Designing a minibinder against a Paracoccus RelE/ParE family toxin

Target, a type II toxin-antitoxin system toxin: MGHILSEPAEEDYLQLYIEGVALFGRRQAEAYLDRLDRVLDLIGDNPLLGAVRGHLPGAPRSHLAGSHVILWDVAPDGTAFILRIRHQREDWQG

Starting binder, 92 residues: MITLEEIVKILREIQEKIMKNPDESLRETVKMFAENADEVMKAYGISREELKKMLEEAEEILENSEDPDLFMLASDALMLIIAIEVEEKAEQ

Modelled complex:
């Protein structure tokens, strides 16, 4: 099993780096992203981790990691498909 | 004297605050981590350097944990360390 970043999640990852460099510098932004990479690996190894967000389309799973929430689906083959990596929390429909 | 169990409790309390404030920017979230660091320093009568050292030790333990819940808290410990350092630079 493993994980795959969706196109929106790839953009989220890049924006985290850009914002992190601006707020806390390149070295700390890189450290935080290295840590995030390990979190994504854990999710890929444990795709049923986190809470199911039944109120969101597709009932994705989510988990908090530091200042960000990671949202993912579990594909039929067990792969964690990473939907979003957001500092905003889960209630996107209001 | 702050134990690992107390640090875990502090980190989980920060997580709860984050989840209650769903639309905060990264900048506002980092400020919240820094504010919580200030509260811990005041409550335990310790310096910023003492807290940062304790958090670095805790982060190392959490990152190497086989318990997924503890492993995930390493991210919060790291962000708390980062927020402390951001505040240190702002004061210089």
């Amino acid at each position: 099993m493993g994980h795959i970043l969706s196109e929106p999640a790839e953009e989220d990852y890049l924006q985290l780096y850009i914002e992190g460099v601006a707020l806390f510098g390149r070295r700390q932004a890189e450290a935080y992203l290295d840590r995030l990479d390990r979190v994504l690996d854990l999710i890929g190894d444990n795709p049923l981790l986190g809470a199911v967000r039944g109120h969101l389309p597709g009932a994705p799973r989510s988990h908090l990691a530091g200042s960000h929430v990671i949202l993912w689906d579990v594909a039929p083959d067990g792969t964690a498909f990473i939907l979003r990596i957001r500092h905003q929390r889960e209630d996107w429909q209001g | 004297m702050i134990t690992l169990e107390e640090i875990v409790k502090i980190l989980r309390e920060i997580q709860e605050k984050i989840m209650k404030n769903p639309d905060e920017s990264l900048r506002e979230t980092v400020k919240m981590f820094a504010e919580n660091a200030d509260e811990v320093m005041k409550a335990y009568g310790i310096s910023r350097e003492e807290l940062k050292k304790m958090l670095e030790e805790a982060e190392e333990i959490l990152e190497n944990s086989e318990d997924p819940d503890l492993f995930m808290l390493a991210s919060d410990a790291l962000m708390l360390i980062i927020a402390i350092e951001v505040e240190e630079k702002a004061e210089q």

The site spans the target's helical residues from Glu19 to Leu42, a strand carrying His63, Leu64 and Ala65, and loops around Gly66 and Arg89. The binder's helix 4 makes most of the contacts, flanked by helices 1 to 3. All structures and outcomes here are model predictions, and experiments might disagree. Changes always refer to the binder, and the starting binder is the first working design.

1. Q: Phe33 in helix 2 rests on target Gly66, and Glu63 in helix 3 pairs with target Arg38. Could p.Phe33Met with p.Glu63Lys weaken the interaction? A: Yes, the prediction is much weaker binding. Met33 finds no steady partner and Lys63 sits beside target Arg35, so lost packing and charge repulsion may both contribute.

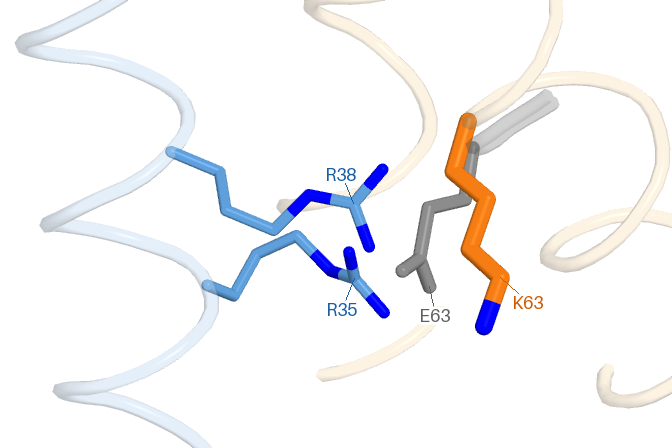
Position of p.Glu63Lys by Arg35 and Arg38, with the old side chain gray, the new one orange and target residues blue. The close-ups each come from a single predicted structure, whose polar contacts are dashed; a bond that most other predictions lack is treated as absent in the text.

2. Q: Loop residue Asn21 grazes target Arg89, loop residue Glu24 makes a backbone hydrogen bond to target His87, and Glu85 in helix 4 bonds to target Gln28. Relative to the working design, is a candidate with p.Asn21Gln, p.Glu24Ala and p.Glu85Trp tighter or looser? A: Far looser, as modelled. It has no reliable placement on the target, so contacts cannot identify the cause.

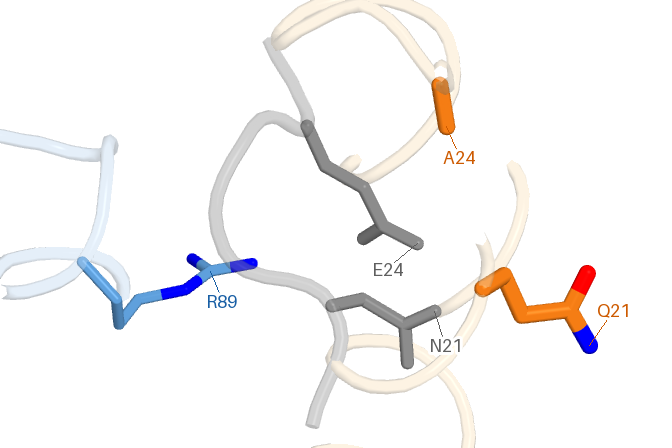
Changes p.Glu24Ala and p.Asn21Gln, overlaid on the earlier pose, with target Arg89.

3. Q: Glu24 bonds to target His87; in helix 4, Asp69 has no steady partner and Met72 lies against target Val39, Leu42 and His63. How do p.Glu24Met, p.Asp69Glu and p.Met72Ile affect affinity? A: Predicted affinity increases, and this becomes the working design. Glu69 hydrogen-bonds to target His63, Ile72 adds target Ala65, and Met24 makes only glancing contact. Longer reach at 69 and branched hydrophobic packing at 72 plausibly help, though neither is tested alone.

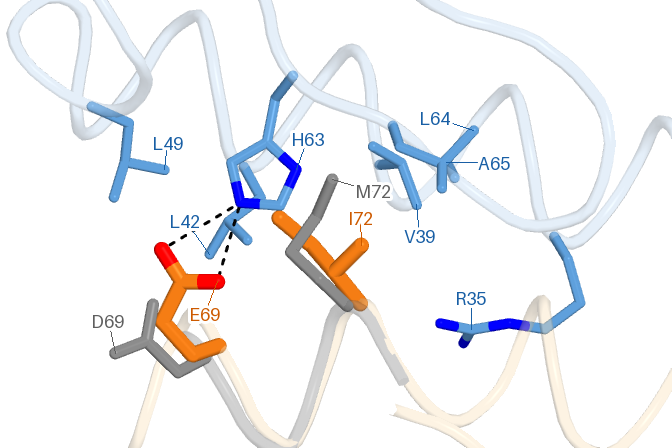
Changes p.Met72Ile and p.Asp69Glu near target Val39, Leu42, His63 and Ala65.

4. Q: Loop residue Asp23 meets target Gln88 and Glu90, Arg27 in helix 2 touches target Leu23, and Glu63 now pairs with both target Arg35 and Arg38. Is binding impaired by p.Asp23Gly, p.Arg27Leu and p.Glu63Gln? A: Yes, severely, in the prediction. Leu27 and Gly23 keep target Leu23 and Gln88, respectively, but Gln63 trades two salt bridges for a hydrogen bond to Arg35. That trade, and lost backbone bonds to target Arg89, may explain the drop.

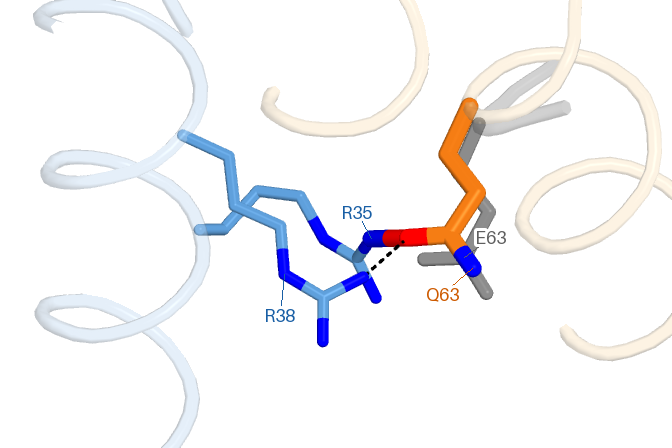
Change p.Glu63Gln beside target Arg35 and Arg38.

5. Q: Glu63 bridges the two target arginines, and Asp76 in helix 4 bonds to the backbone of target Gly66. Would a candidate with p.Glu63Thr and p.Asp76Asn bind more weakly or more strongly? A: Much more weakly, the model suggests, with no dependable pose. Removing two carboxylates may cost important polar anchors.

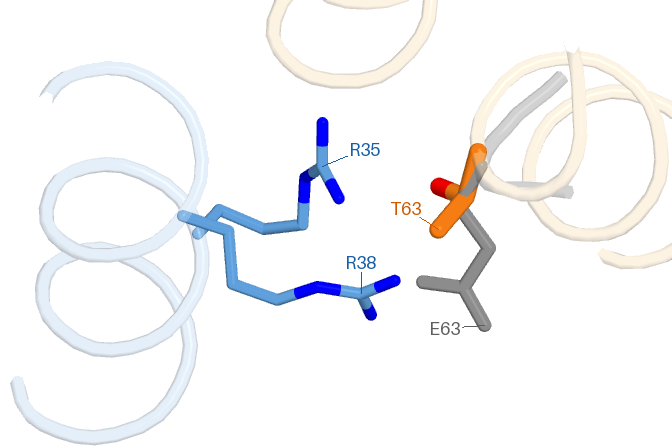
Change p.Glu63Thr, overlaid on the earlier pose, with target Arg35 and Arg38.

6. Q: Leu26 in helix 2 touches target Glu19, Leu23, Phe24 and His87; Leu78 in helix 4 touches target Ala31, Tyr32 and Arg35; Glu63 holds its salt bridges. Do p.Leu26Ile, p.Glu63Gln and p.Leu78Asn leave affinity intact? A: No, computed affinity drops sharply. Ile26 loses target Glu19 and Phe24, Gln63 offers only hydrogen bonds, and Asn78 hardly reaches the target. Reduced nonpolar packing probably compounds the lost charge.

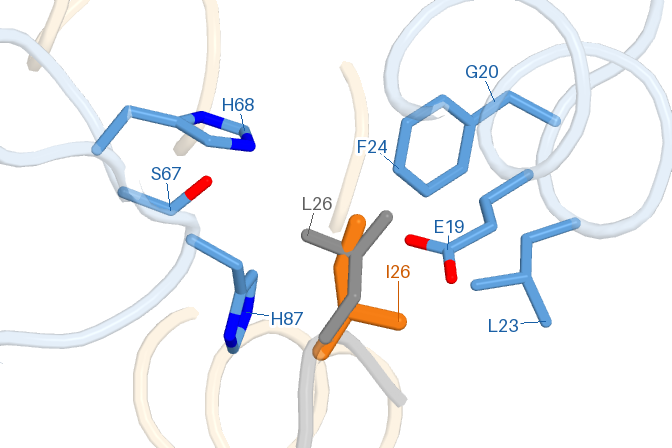
Change p.Leu26Ile among target Glu19, Leu23, Phe24 and His87.

7. Q: Ile72 fits against target Val39, Leu42, His63 and Ala65, while Asp76 bonds to target Gly66. Could p.Ile72Thr with p.Asp76Ala weaken the interaction? A: Yes, a large loss is expected. Thr72 gives up target Leu42 and Ala65, and the methyl of Ala76 cannot hydrogen-bond. Both side chains seem too small for their former roles.

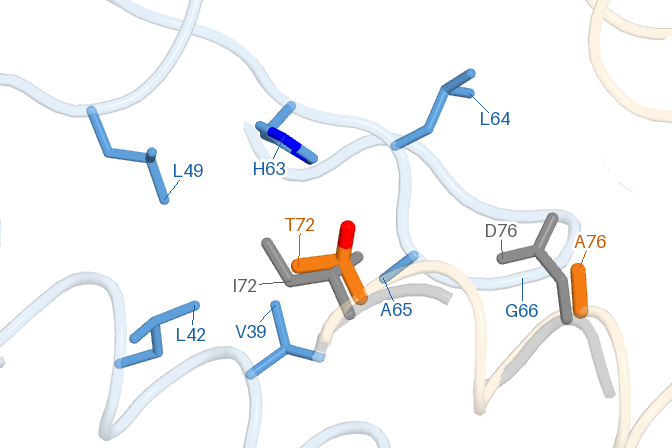
Changes p.Ile72Thr and p.Asp76Ala near target Val39, Leu42, His63, Ala65 and Gly66.

8. Q: Loop residue Ser25 brushes target His87 and Gln88, and Ser75 in helix 4 touches target Ala65. Is a candidate with p.Ser25Glu and p.Ser75Glu tighter or looser? A: Neither; predicted affinity roughly matches the working design, which stays. Glu25 remains peripheral, while Glu75 adds target Tyr32, Leu36, Gly66 and a salt bridge with Arg35. The cost of burying a charge may offset these gains.

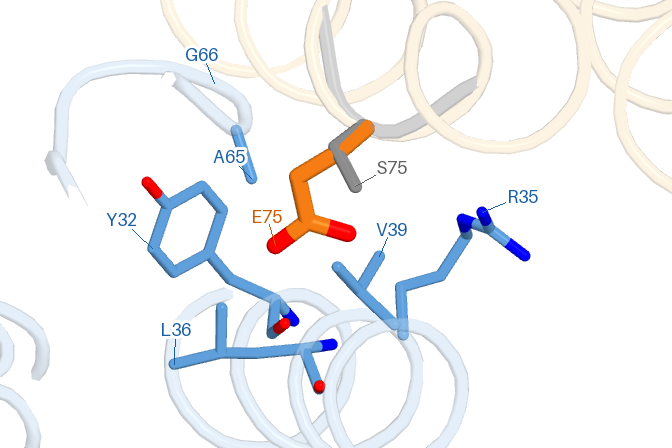
Change p.Ser75Glu among target Tyr32, Arg35, Leu36, Ala65 and Gly66.

9. Q: Ile18 in helix 1 contacts target Leu64 and Arg89, Asp23 meets target Gln88 and Glu90, and Glu63 pairs with the arginines. What do p.Ile18Leu, p.Asp23Asn and p.Glu63Val do to affinity? A: Modelled affinity decreases greatly. Leu18 loses both partners and Val63 merely leans on target Arg35. A hydrogen bond from Asn23 to target Glu90 apparently cannot compensate.

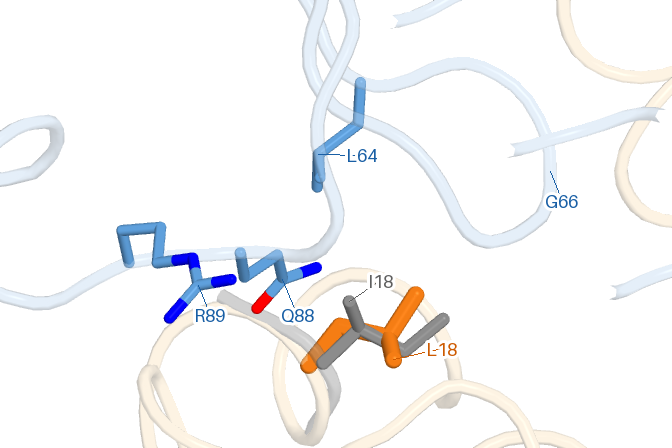
Change p.Ile18Leu near target Leu64, Gly66 and Arg89.

10. Q: Gln15 in helix 1 touches target Leu64, Pro68 in helix 4 touches target Leu42 and Leu49, and Asp76 bonds to target Gly66. Is binding impaired by p.Gln15Asn, p.Pro68Arg and p.Asp76Pro? A: Yes, heavily by prediction, and no convincing complex emerges. Arginine may suit the leucine patch poorly, and a mid-helix proline could distort helix 4.

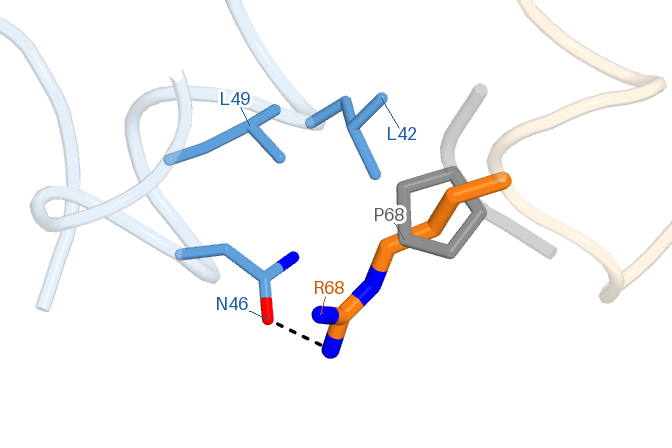
Change p.Pro68Arg near target Leu42, Asn46 and Leu49.

11. Q: Leu26 lies against target Glu19, Leu23, Phe24 and His87, Glu63 pairs with the arginines, and Glu69 bonds to target His63. Would p.Leu26Ile, p.Glu63Asp and p.Glu69Arg make binding weaker or stronger? A: Far weaker, according to the model. Asp63 keeps both salt bridges, but Ile26 loses target Glu19 and Arg69 loses the His63 bond. A negative charge at 63 appears insufficient by itself.

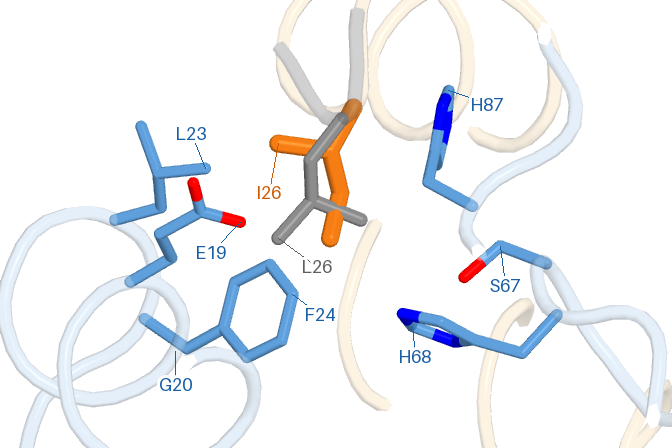
Change p.Leu26Ile with target Glu19, Leu23, Phe24 and His87.

12. Q: Along helix 4, Phe71 covers target Arg35, Arg38, Val39 and Leu42; Leu78 meets target Ala31, Tyr32 and Arg35; Ile82 meets target Phe24 and Gln28. Does affinity survive p.Phe71Leu, p.Leu78Ala and p.Ile82Thr? A: No, predicted affinity falls steeply and the pose is uncertain. Shrinking three hydrophobic side chains probably strips too much from the main binding face.

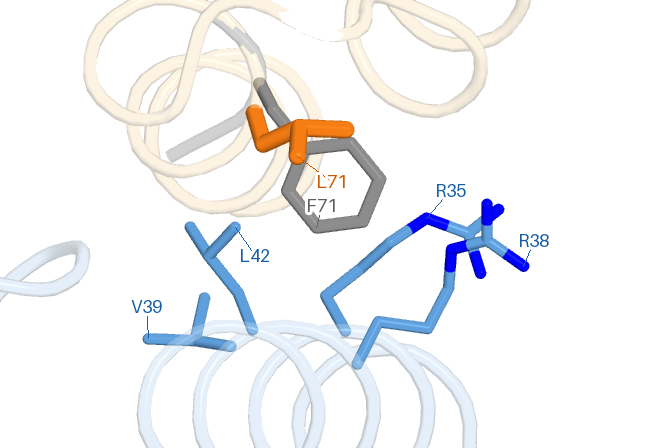
Change p.Phe71Leu near target Arg35, Arg38, Val39 and Leu42.

13. Q: In helix 3, Glu59 skims target Arg35 and Glu63 pairs with target Arg35 and Arg38. Could p.Glu59Ile with p.Glu63Tyr weaken the interaction? A: Yes, a major weakening is predicted, without a trustworthy pose. Binder Glu59 pairs with Arg35 in several candidates lacking Glu63, so replacing both may remove that fallback too.

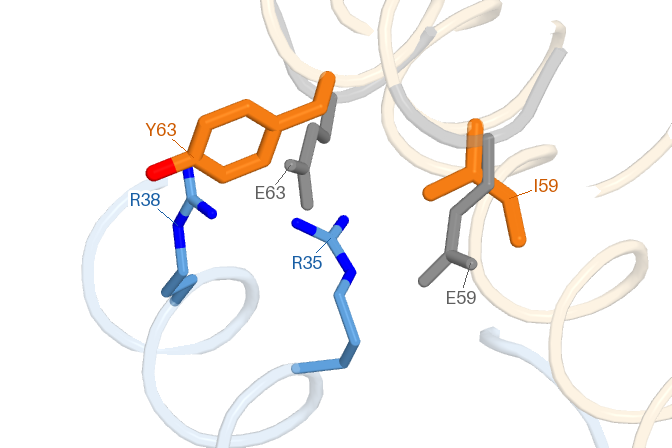
Changes p.Glu63Tyr and p.Glu59Ile, overlaid on the earlier pose, with target Arg35 and Arg38.

14. Q: Glu69 bonds to target His63, and Ala74 in helix 4 just reaches target Arg35. Is a candidate with p.Glu69Val and p.Ala74Glu tighter or looser? A: Much looser, as computed. Glu74 gains a salt bridge to Arg35, but Val69 has no steady partner and binder Ile18 loses its bond to target Arg89. Extra charge near Arg35 seems a poor substitute for these contacts.

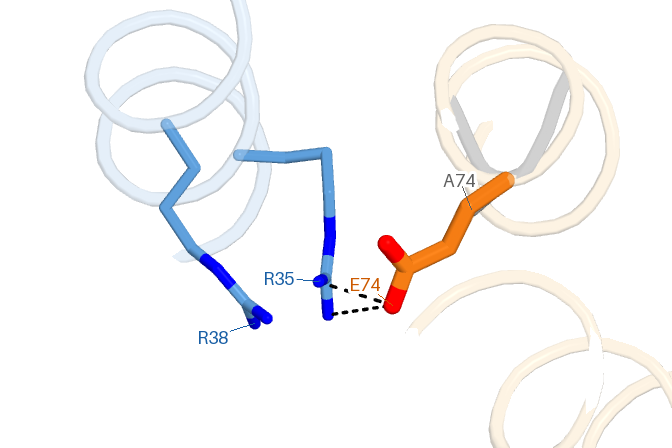
Change p.Ala74Glu beside target Arg35 and Arg38.

15. Q: Asp23 meets target Gln88 and Glu90, Glu63 pairs with the arginines, and Phe71 spans target Arg35 to Leu42. How do p.Asp23Pro, p.Glu63Ile and p.Phe71Val affect affinity? A: Predicted affinity decreases. Pro23 loses the Gln88 bond and Val71 keeps only target Arg38 and Leu42. Ile63 lies against both arginines, perhaps partly making up for the missing salt bridges.

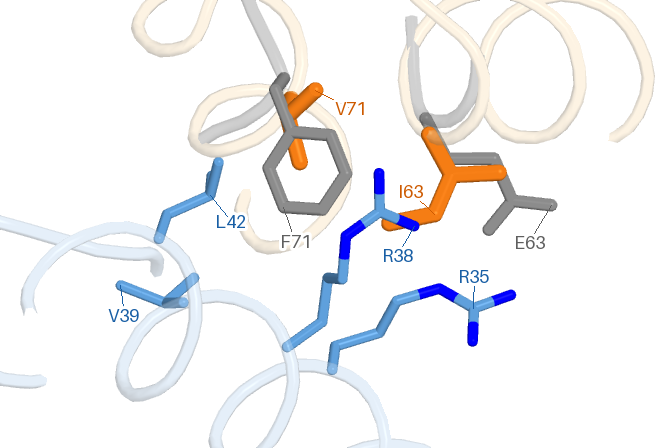
Changes p.Phe71Val and p.Glu63Ile near target Arg35, Arg38, Val39 and Leu42.

16. Q: Gln15 touches target Leu64, and Ser75 touches target Ala65. Is binding impaired by p.Gln15Asp and p.Ser75Thr? A: Not at all; predicted binding is enhanced, and this becomes the working design. Asp15 keeps Leu64, while Thr75 adds target Tyr32 and Gly66. The extra methyl plausibly fills space without burying a charge, although Asp15 may contribute too.

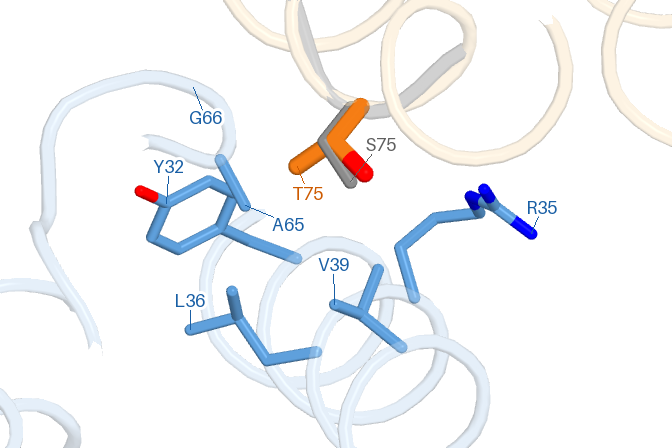
Change p.Ser75Thr among target Tyr32, Ala65 and Gly66.

17. Q: Asp23 makes a backbone bond to target Gln88, and Val30 in helix 2 touches target Phe24. Would p.Asp23Leu and p.Val30Ala make binding weaker or stronger? A: Weaker, the model expects, so the working design stays. Both contacts persist and Leu23 adds target Glu90, leaving no obvious local explanation. Elsewhere, binder Phe33 leaves target Gly66 and binder Phe71 loses its bond to target Arg35.

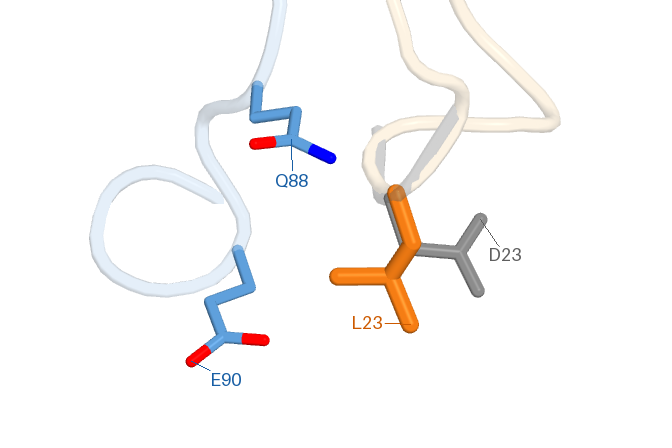
Change p.Asp23Leu near target Gln88 and Glu90.

The best design is candidate 16, carrying p.Gln15Asp, p.Glu24Met, p.Asp69Glu, p.Met72Ile and p.Ser75Thr. It has a confidently modelled interface and is predicted to bind far better than the starting binder.

Final sequence: MITLEEIVKILREIDEKIMKNPDMSLRETVKMFAENADEVMKAYGISREELKKMLEEAEEILENSEDPELFILATDALMLIIAIEVEEKAEQ

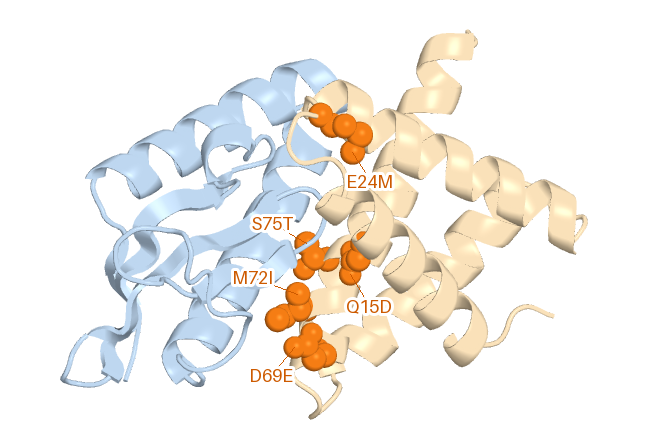
The final complex, with the target pale blue, the binder pale orange and side chains that differ from the start as orange spheres.

Every candidate combines changes, so preferences at single positions remain inferences. The predictions favor a well-filled hydrophobic face on helix 4: binder Phe71 and Ile72 over the target's Val39 and Leu42 patch, Leu78 and Met79 against target Tyr32, and Ile82 against target Phe24, with a small, neutral threonine at 75. They also favor three acidic binder residues: Glu63 for target Arg35 and Arg38, Glu69 for target His63, and Asp76 for the target's Gly66 backbone. At the edges, they favor keeping binder Ile18, Leu26 and Val30 and the backbone bonds to target Gln88 and Arg89. They argue against shrinking the hydrophobic residues, removing or reversing those charges, placing proline in the middle of helix 4, and counting on an extra salt bridge to Arg35 to improve binding.